# A minibinder against an IrrE N-terminal-like domain-containing protein

The starting design, a 65-residue minibinder, sat with two helices and a short strand against its target, an IrrE N-terminal-like domain-containing protein. All structures here were computer models, and the effects on binding were predicted from them rather than measured.

Target sequence: MMTPETVCQEKGIDLVYFDGRGTNTPGMFNKKHNVIAIDTYLDGVYKHKVIYHELGHREHTASYYKLNKEKAELQADRCMIHHLLKEELYYWDNMEDFNYIQFMEKYELTSIADEVMIKKELEFLIS

Starting design: DITKPKLQRLARAVSRQIDRGERDGSESDRTIRLLKRVLAELLESIELIENGEAEDVELYPSTNN

Predicted structure:
């Protein structure tokens, strides 16, 4: 079964939890030690979004991020969308019936850029 | 947006998690070691900002969406 925990384990990334209420920071990625730290009080949907987004920074260096911040954030969002779609599609017998609009609503991914990435990634995963 | 006050709040929160886990045995030794690594990086990032070296911080907090 695909979960954020198993995906991180497969990629050699440790997950730890802390009480992050009041910090305004739902999660963080420590590249030096390959650790993602997550606010334990995030609800399940948001927790999955945050973990997969942070996982998307796995290949980013500080110099790349400094010069390409917007692109790096889009790359992390694409990683997030990839893994969220894989979770959702796992339980579908007929992927043609998958409703990406409901997916967008569930995960609060409502921008035009989100929609473009979701449709492209869904096409890739179904093919 | 990494600021010194945000990093200080995060460092305090992670430190409290370490203290709690050690005090009541609720966290494994491995988890405590990982949390200590996260804390060390937060403290190092604070020092880099104080020294005007914020560009070298390799900590990526998530944004709220």

The binder's first helix gathered around target Phe18, while its second lay across target Val16 and Met28. Its strand paired with the target backbone at Phe29. Each step mutated the incumbent, the best design up to that point.

## The strand and its flanks

Once binder Asp56 to Lys and Leu59 to Phe were introduced, the design became a tighter predicted binder, and both mutations were carried forward. Position 56 made no lasting contact in either form. Phe59 lay against target Met28 and Asn30, as leucine had, and binder Glu41 gained a hydrogen bond to target His33. The ring may have filled the site better, but neither mutation was tested alone.

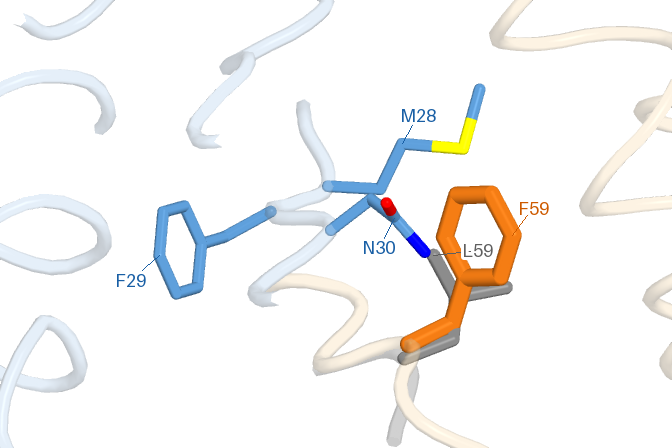
Leu59 to Phe, with the old side chain in gray, the new in orange, and target Met28, Phe29 and Asn30 in blue. Dashes in these pictures mark polar contacts in a single prediction; the discussion ignores those that don't recur across predictions.

Scoring placed binder Arg9 to His with Phe59 to Ser far below the incumbent. His9 settled against target Gly22 and Thr23, but Ser59 gave up the packing on target Met28 and Asn30. Losing that hydrophobic cover seemed the likelier cause.

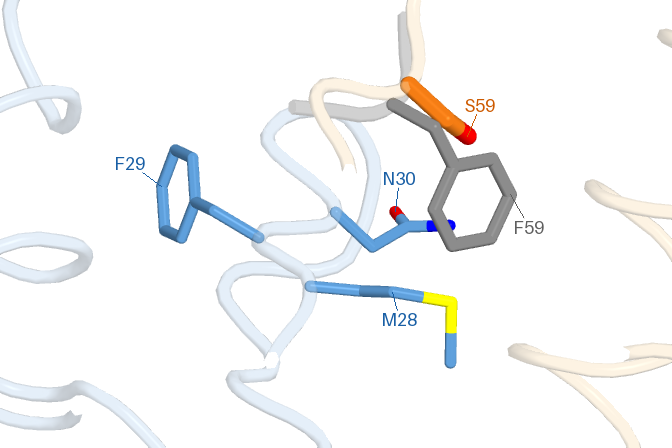
Phe59 to Ser, with target Met28, Phe29 and Asn30.

The next step paired binder Phe59 to Leu with Tyr60 to Phe, and predicted affinity was neither raised nor lowered, so the incumbent stayed. Leu59 still reached target Met28. Phe60 lost the hydroxyl's hydrogen bonds to the backbone of target His60, Thr61 and Ala62, but kept the strand pairing and the packing on target Phe29, His57 and Tyr65. The hydroxyl looked dispensable, and the tie cautioned against crediting Phe59 alone for the earlier gain.

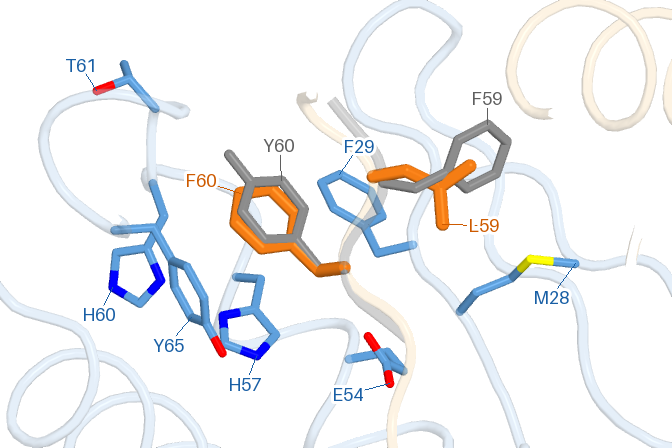
Tyr60 to Phe and Phe59 to Leu, with target Met28, Phe29, His57, His60 and Tyr65.

With binder Arg37 to Tyr and Tyr60 to Met, the incumbent was matched in predicted binding and kept its place. Tyr37 leaned on target His33 as arginine had. Met60 retained only target Tyr65, losing even the backbone bond to target Phe29. These thinner contacts did not explain the tie.

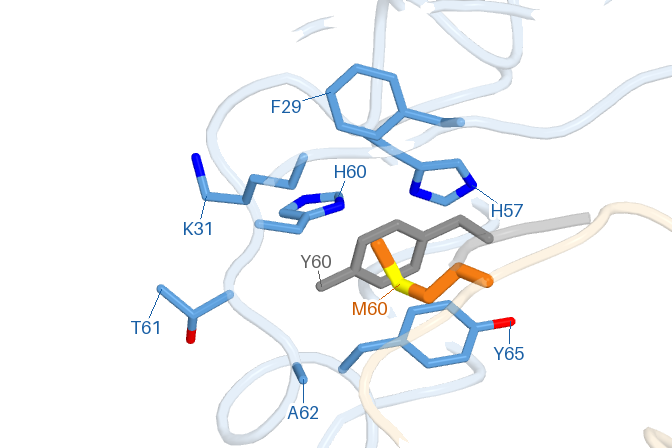
Tyr60 to Met, with target Phe29, His57, His60 and Tyr65.

Introduced into the binder, Leu34 to His and Ser62 to Ile severely compromised predicted affinity. His34 hydrogen-bonded to target Asp14 but left target Val16. Ile62 kept its backbone bond to target Gly27 and added packing on target Pro26 and Val50, yet lost the hydrogen bond to target Glu54. Either a polar ring on a hydrophobic patch or a greasy branch beside a carboxylate could have been costly.

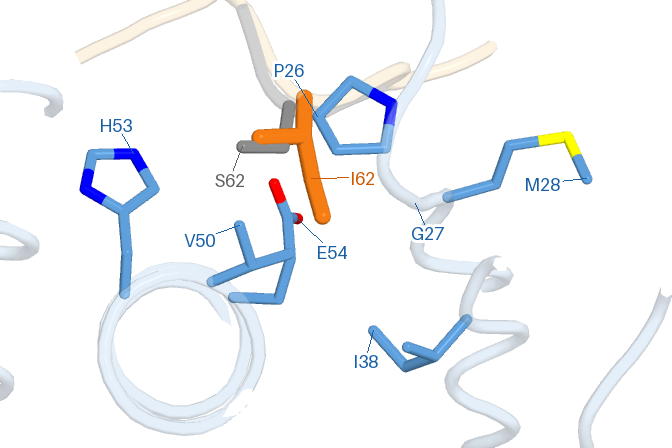
Ser62 to Ile, with target Pro26, Gly27, Val50 and Glu54.

Once binder Tyr60 to Arg was made alone, the design became a weaker predicted binder. Arg60 reached target Tyr65 and the backbone of target His60, but lost target Phe29 and His57. Methionine had shed those contacts too without a net penalty, albeit alongside another mutation, so the added charge may have been the trouble.

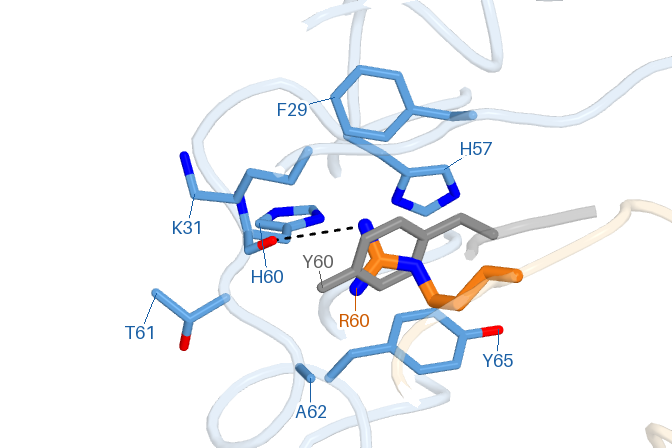
Tyr60 to Arg, with target Phe29, His57, His60 and Tyr65.

The calculations put binder Arg20 to Glu with Phe59 to Tyr far below the incumbent. Arg20 had only grazed target Asp19, and Glu20 held no contact, while Tyr59 kept target Met28 but lost Asn30. Repulsion between the acids or a poorly accommodated hydroxyl was plausible, though the small contact changes hardly accounted for so large a drop.

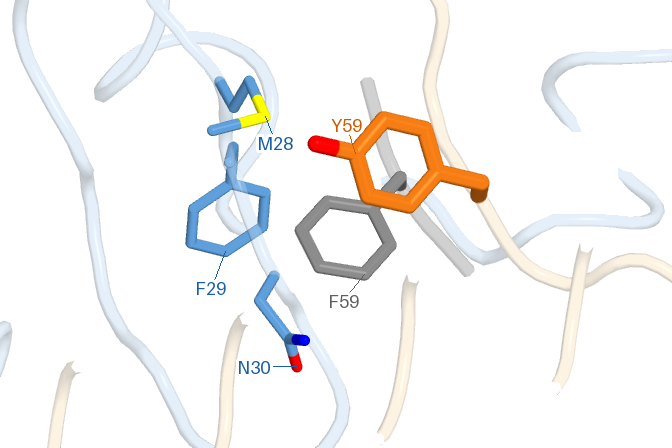
Phe59 to Tyr, with target Met28, Phe29 and Asn30.

Then came binder Asp1 to Met with Glu58 to Asp, which lowered predicted affinity. Met1 exchanged a salt bridge with target Lys69 for packing on target Lys66. Asp58 lost the backbone hydrogen bonds to target Asn30 and Lys31, suggesting that even a conservative mutation could unsettle the approach to the strand, although either loss might have been responsible.

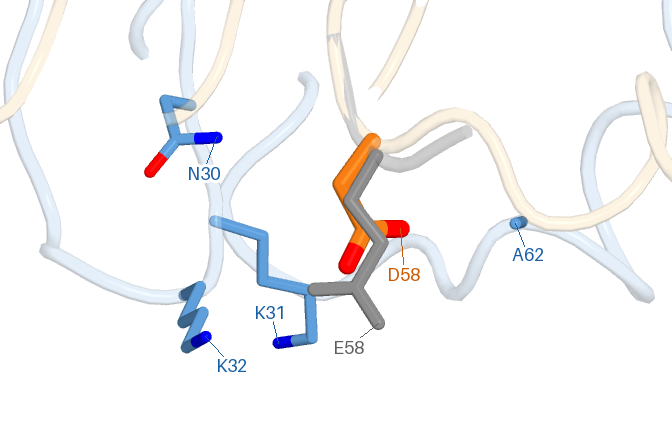
Glu58 to Asp, with target Asn30, Lys31, Lys32 and Ala62.

When binder Pro61 to Leu went ahead, the incumbent was outperformed in predicted binding, and the mutation was kept. Proline had merely brushed the surface, whereas leucine packed against target Thr25 and Met28. The gain probably came from added hydrophobic contact, perhaps helped by a backbone better suited to a strand.

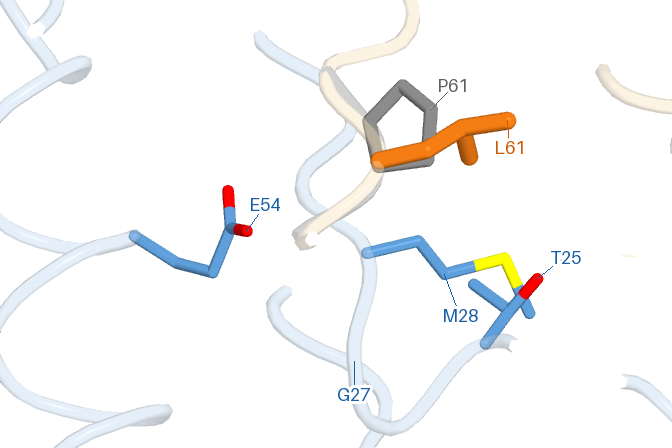
Pro61 to Leu, with target Thr25, Gly27, Met28 and Glu54.

## The helical face and the tail

Introduced into this new incumbent, Glu41 to Gly left predicted affinity about the same and was not adopted. It removed a salt bridge to target Lys32 and a hydrogen bond to target His33, while the first helix traded some packing for new hydrogen bonds. The glutamate's interactions may have barely repaid the cost of shedding water.

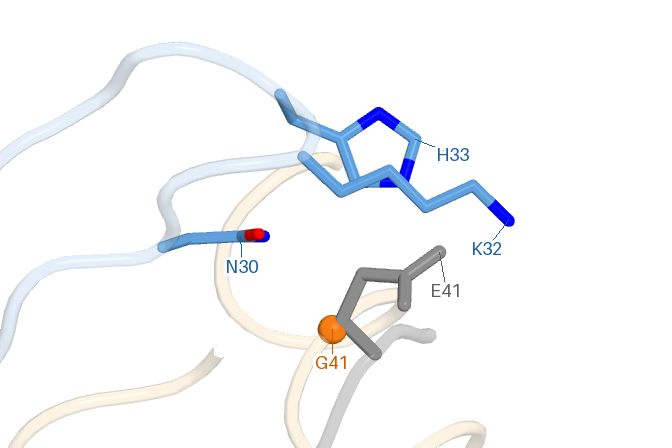
Glu41 to Gly, with target Asn30, Lys32 and His33.

Once binder Leu61 to Pro and Asn64 to Tyr were introduced, predicted binding weakened. Tyr64 packed against target Tyr46, Lys49 and Met80, but Pro61 surrendered the packing on target Thr25 and Met28. Since leucine had already beaten proline in isolation, the new tail contacts apparently failed to offset the reversion.

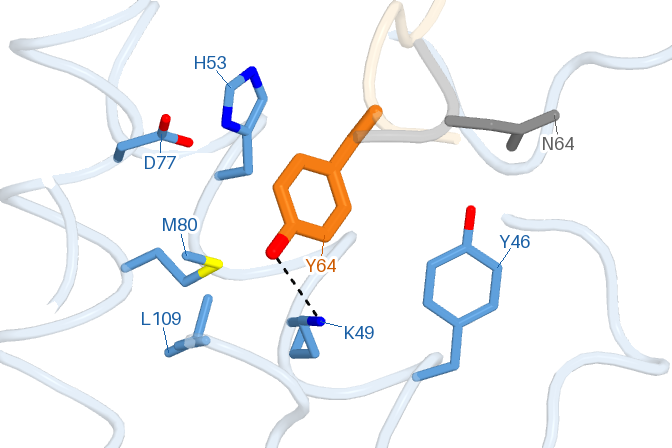
Asn64 to Tyr, with the old binder laid onto the new pose, beside target Tyr46, Lys49 and Met80.

Scoring placed binder Gln17 to Tyr with Leu34 to Arg level with the incumbent, which was retained. The new tyrosine lay along target Tyr17, Phe18 and Asp19, losing a hydrogen bond to the Asp19 backbone. Arg34 took over the salt bridge to target Asp14 from binder Arg30 and still touched target Val16, its aliphatic stem perhaps standing in for leucine.

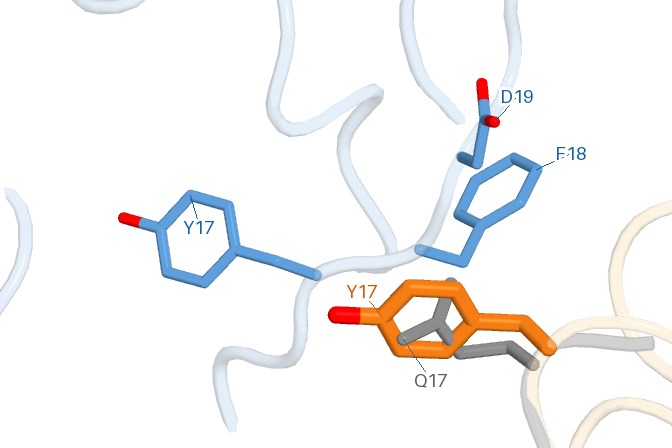
Binder Gln17 to Tyr, with target Tyr17, Phe18 and Asp19.

The following step was binder Leu42 to Asp, and predicted affinity fell sharply. Leucine had rested on target Met28, which aspartate scarcely reached. A short, charged side chain beside methionine presumably forfeited hydrophobic contact while leaving a carboxylate poorly solvated.

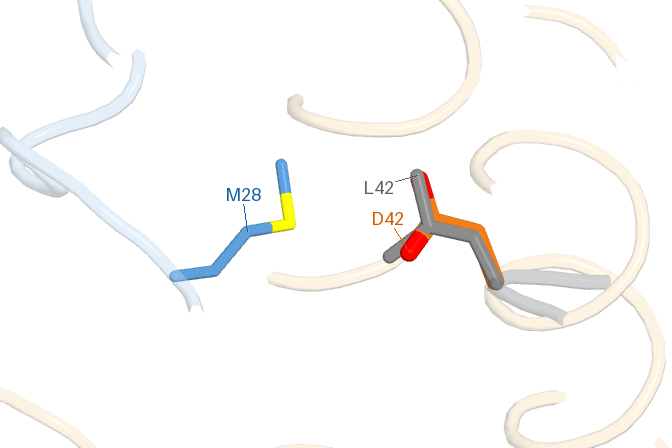
Leu42 to Asp, with target Met28.

With binder Arg30 to Gln, the incumbent was matched in computed binding and stayed. The salt bridge to target Asp14 disappeared and nothing replaced it, so this ion pair seemed to contribute little.

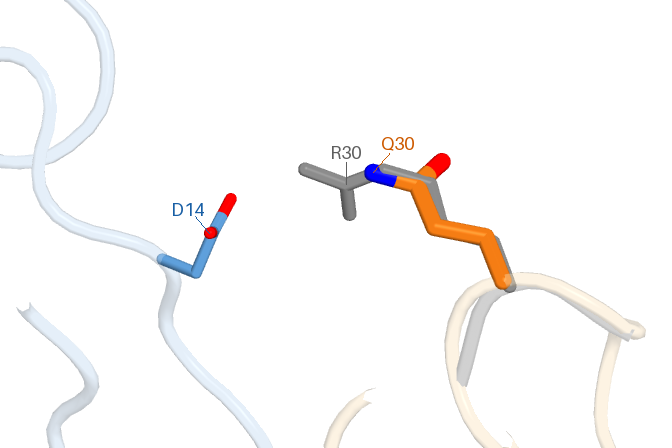
Arg30 to Gln, with target Asp14.

## Across the helices, loop and strand

Introduced into the binder, Gln17 to Phe and Tyr60 to Leu conserved predicted affinity and were not carried forward. Phe17 kept contact with target Phe18 without glutamine's hydrogen bond. Leu60 preserved the strand pairing and the packing on target Phe29, His57 and Tyr65, suggesting that an aliphatic group could serve there too.

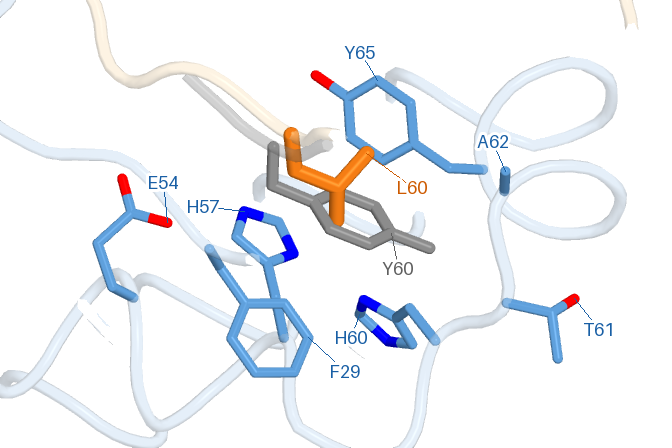
Tyr60 to Leu, with target Phe29, His57, His60 and Tyr65.

Once binder Leu34 to Tyr and Glu41 to Val were in place, the design became a far weaker predicted binder. Tyr34 kept target Asp14 and Val16 and added a hydrogen bond to the former, while Val41 lost target Lys32 and His33. Glycine had given up those same interactions harmlessly, so suspicion fell on the bulk of Tyr34 or the branching of Val41. The contacts did not settle it.

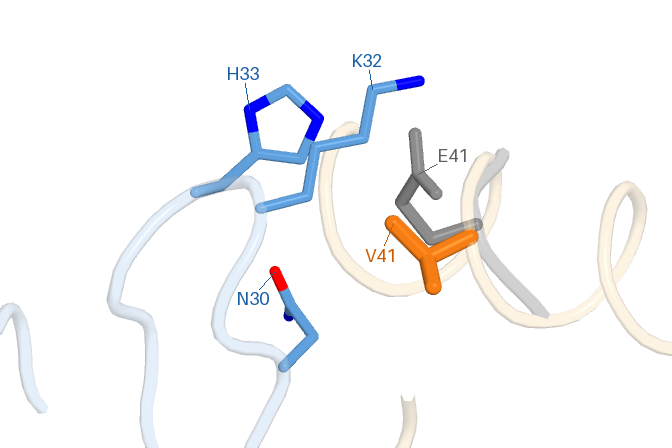
Glu41 to Val, with target Asn30, Lys32 and His33.

The calculations ranked binder Lys6 to Gln with Val57 to Ile above the incumbent, and both were kept. Gln6 hydrogen-bonded to target Thr25, which lysine had only skimmed. Ile57, like valine, hardly met target Ala62, but neighbouring binder Glu58 gained a backbone bond to target Lys31. The new polar contact, a better-seated loop, or both could have helped.

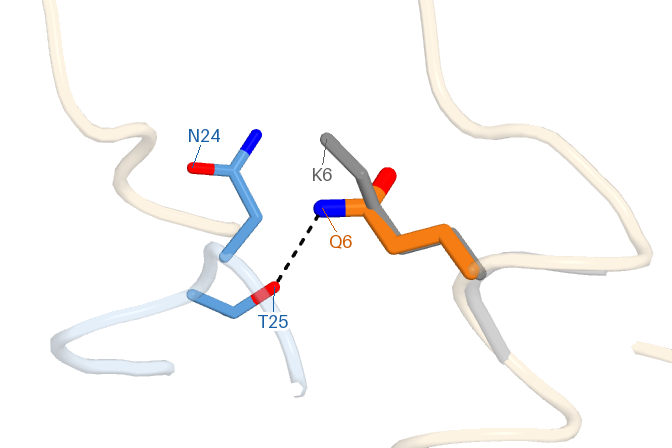
Lys6 to Gln, with target Asn24 and Thr25.

## The interface as a whole

The best design combined Lys6 to Gln, Asp56 to Lys, Val57 to Ile, Leu59 to Phe and Pro61 to Leu. It ranked far above the start in predicted binding, and its interface was modelled with confidence.

Final design: DITKPQLQRLARAVSRQIDRGERDGSESDRTIRLLKRVLAELLESIELIENGEAEKIEFYLSTNN

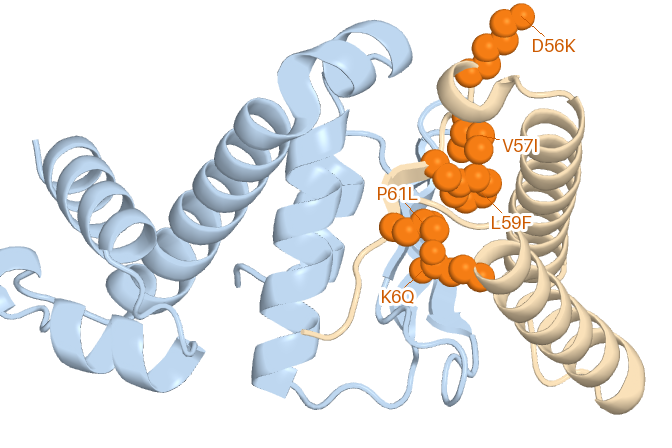
The final complex, with the target in pale blue, the binder in pale orange and the side chains that differ from the start as orange spheres.

The predictions favored hydrophobic cover around target Met28, supplied by binder Leu42, Leu61 and phenylalanine or leucine at 59. Single mutations supported the first two directly. Binder position 60 suited an uncharged, largely hydrophobic side chain, within a stretch whose backbone bonded to target Gly27, Phe29 and Lys31. The best model also had Gln6, Leu34, Glu58 and Ser62, each tested only in paired mutations, and untested packing from Leu10 and Val38.

The salt bridges from binder positions 30 and 41 appeared individually expendable, and position 17 accepted aromatic rings. The predictions argued against aspartate at 42, arginine at 60 and proline at 61. Less certainly, because each came with a second mutation, they disfavored serine or tyrosine at 59, histidine or tyrosine at 34, aspartate at 58 and isoleucine at 62.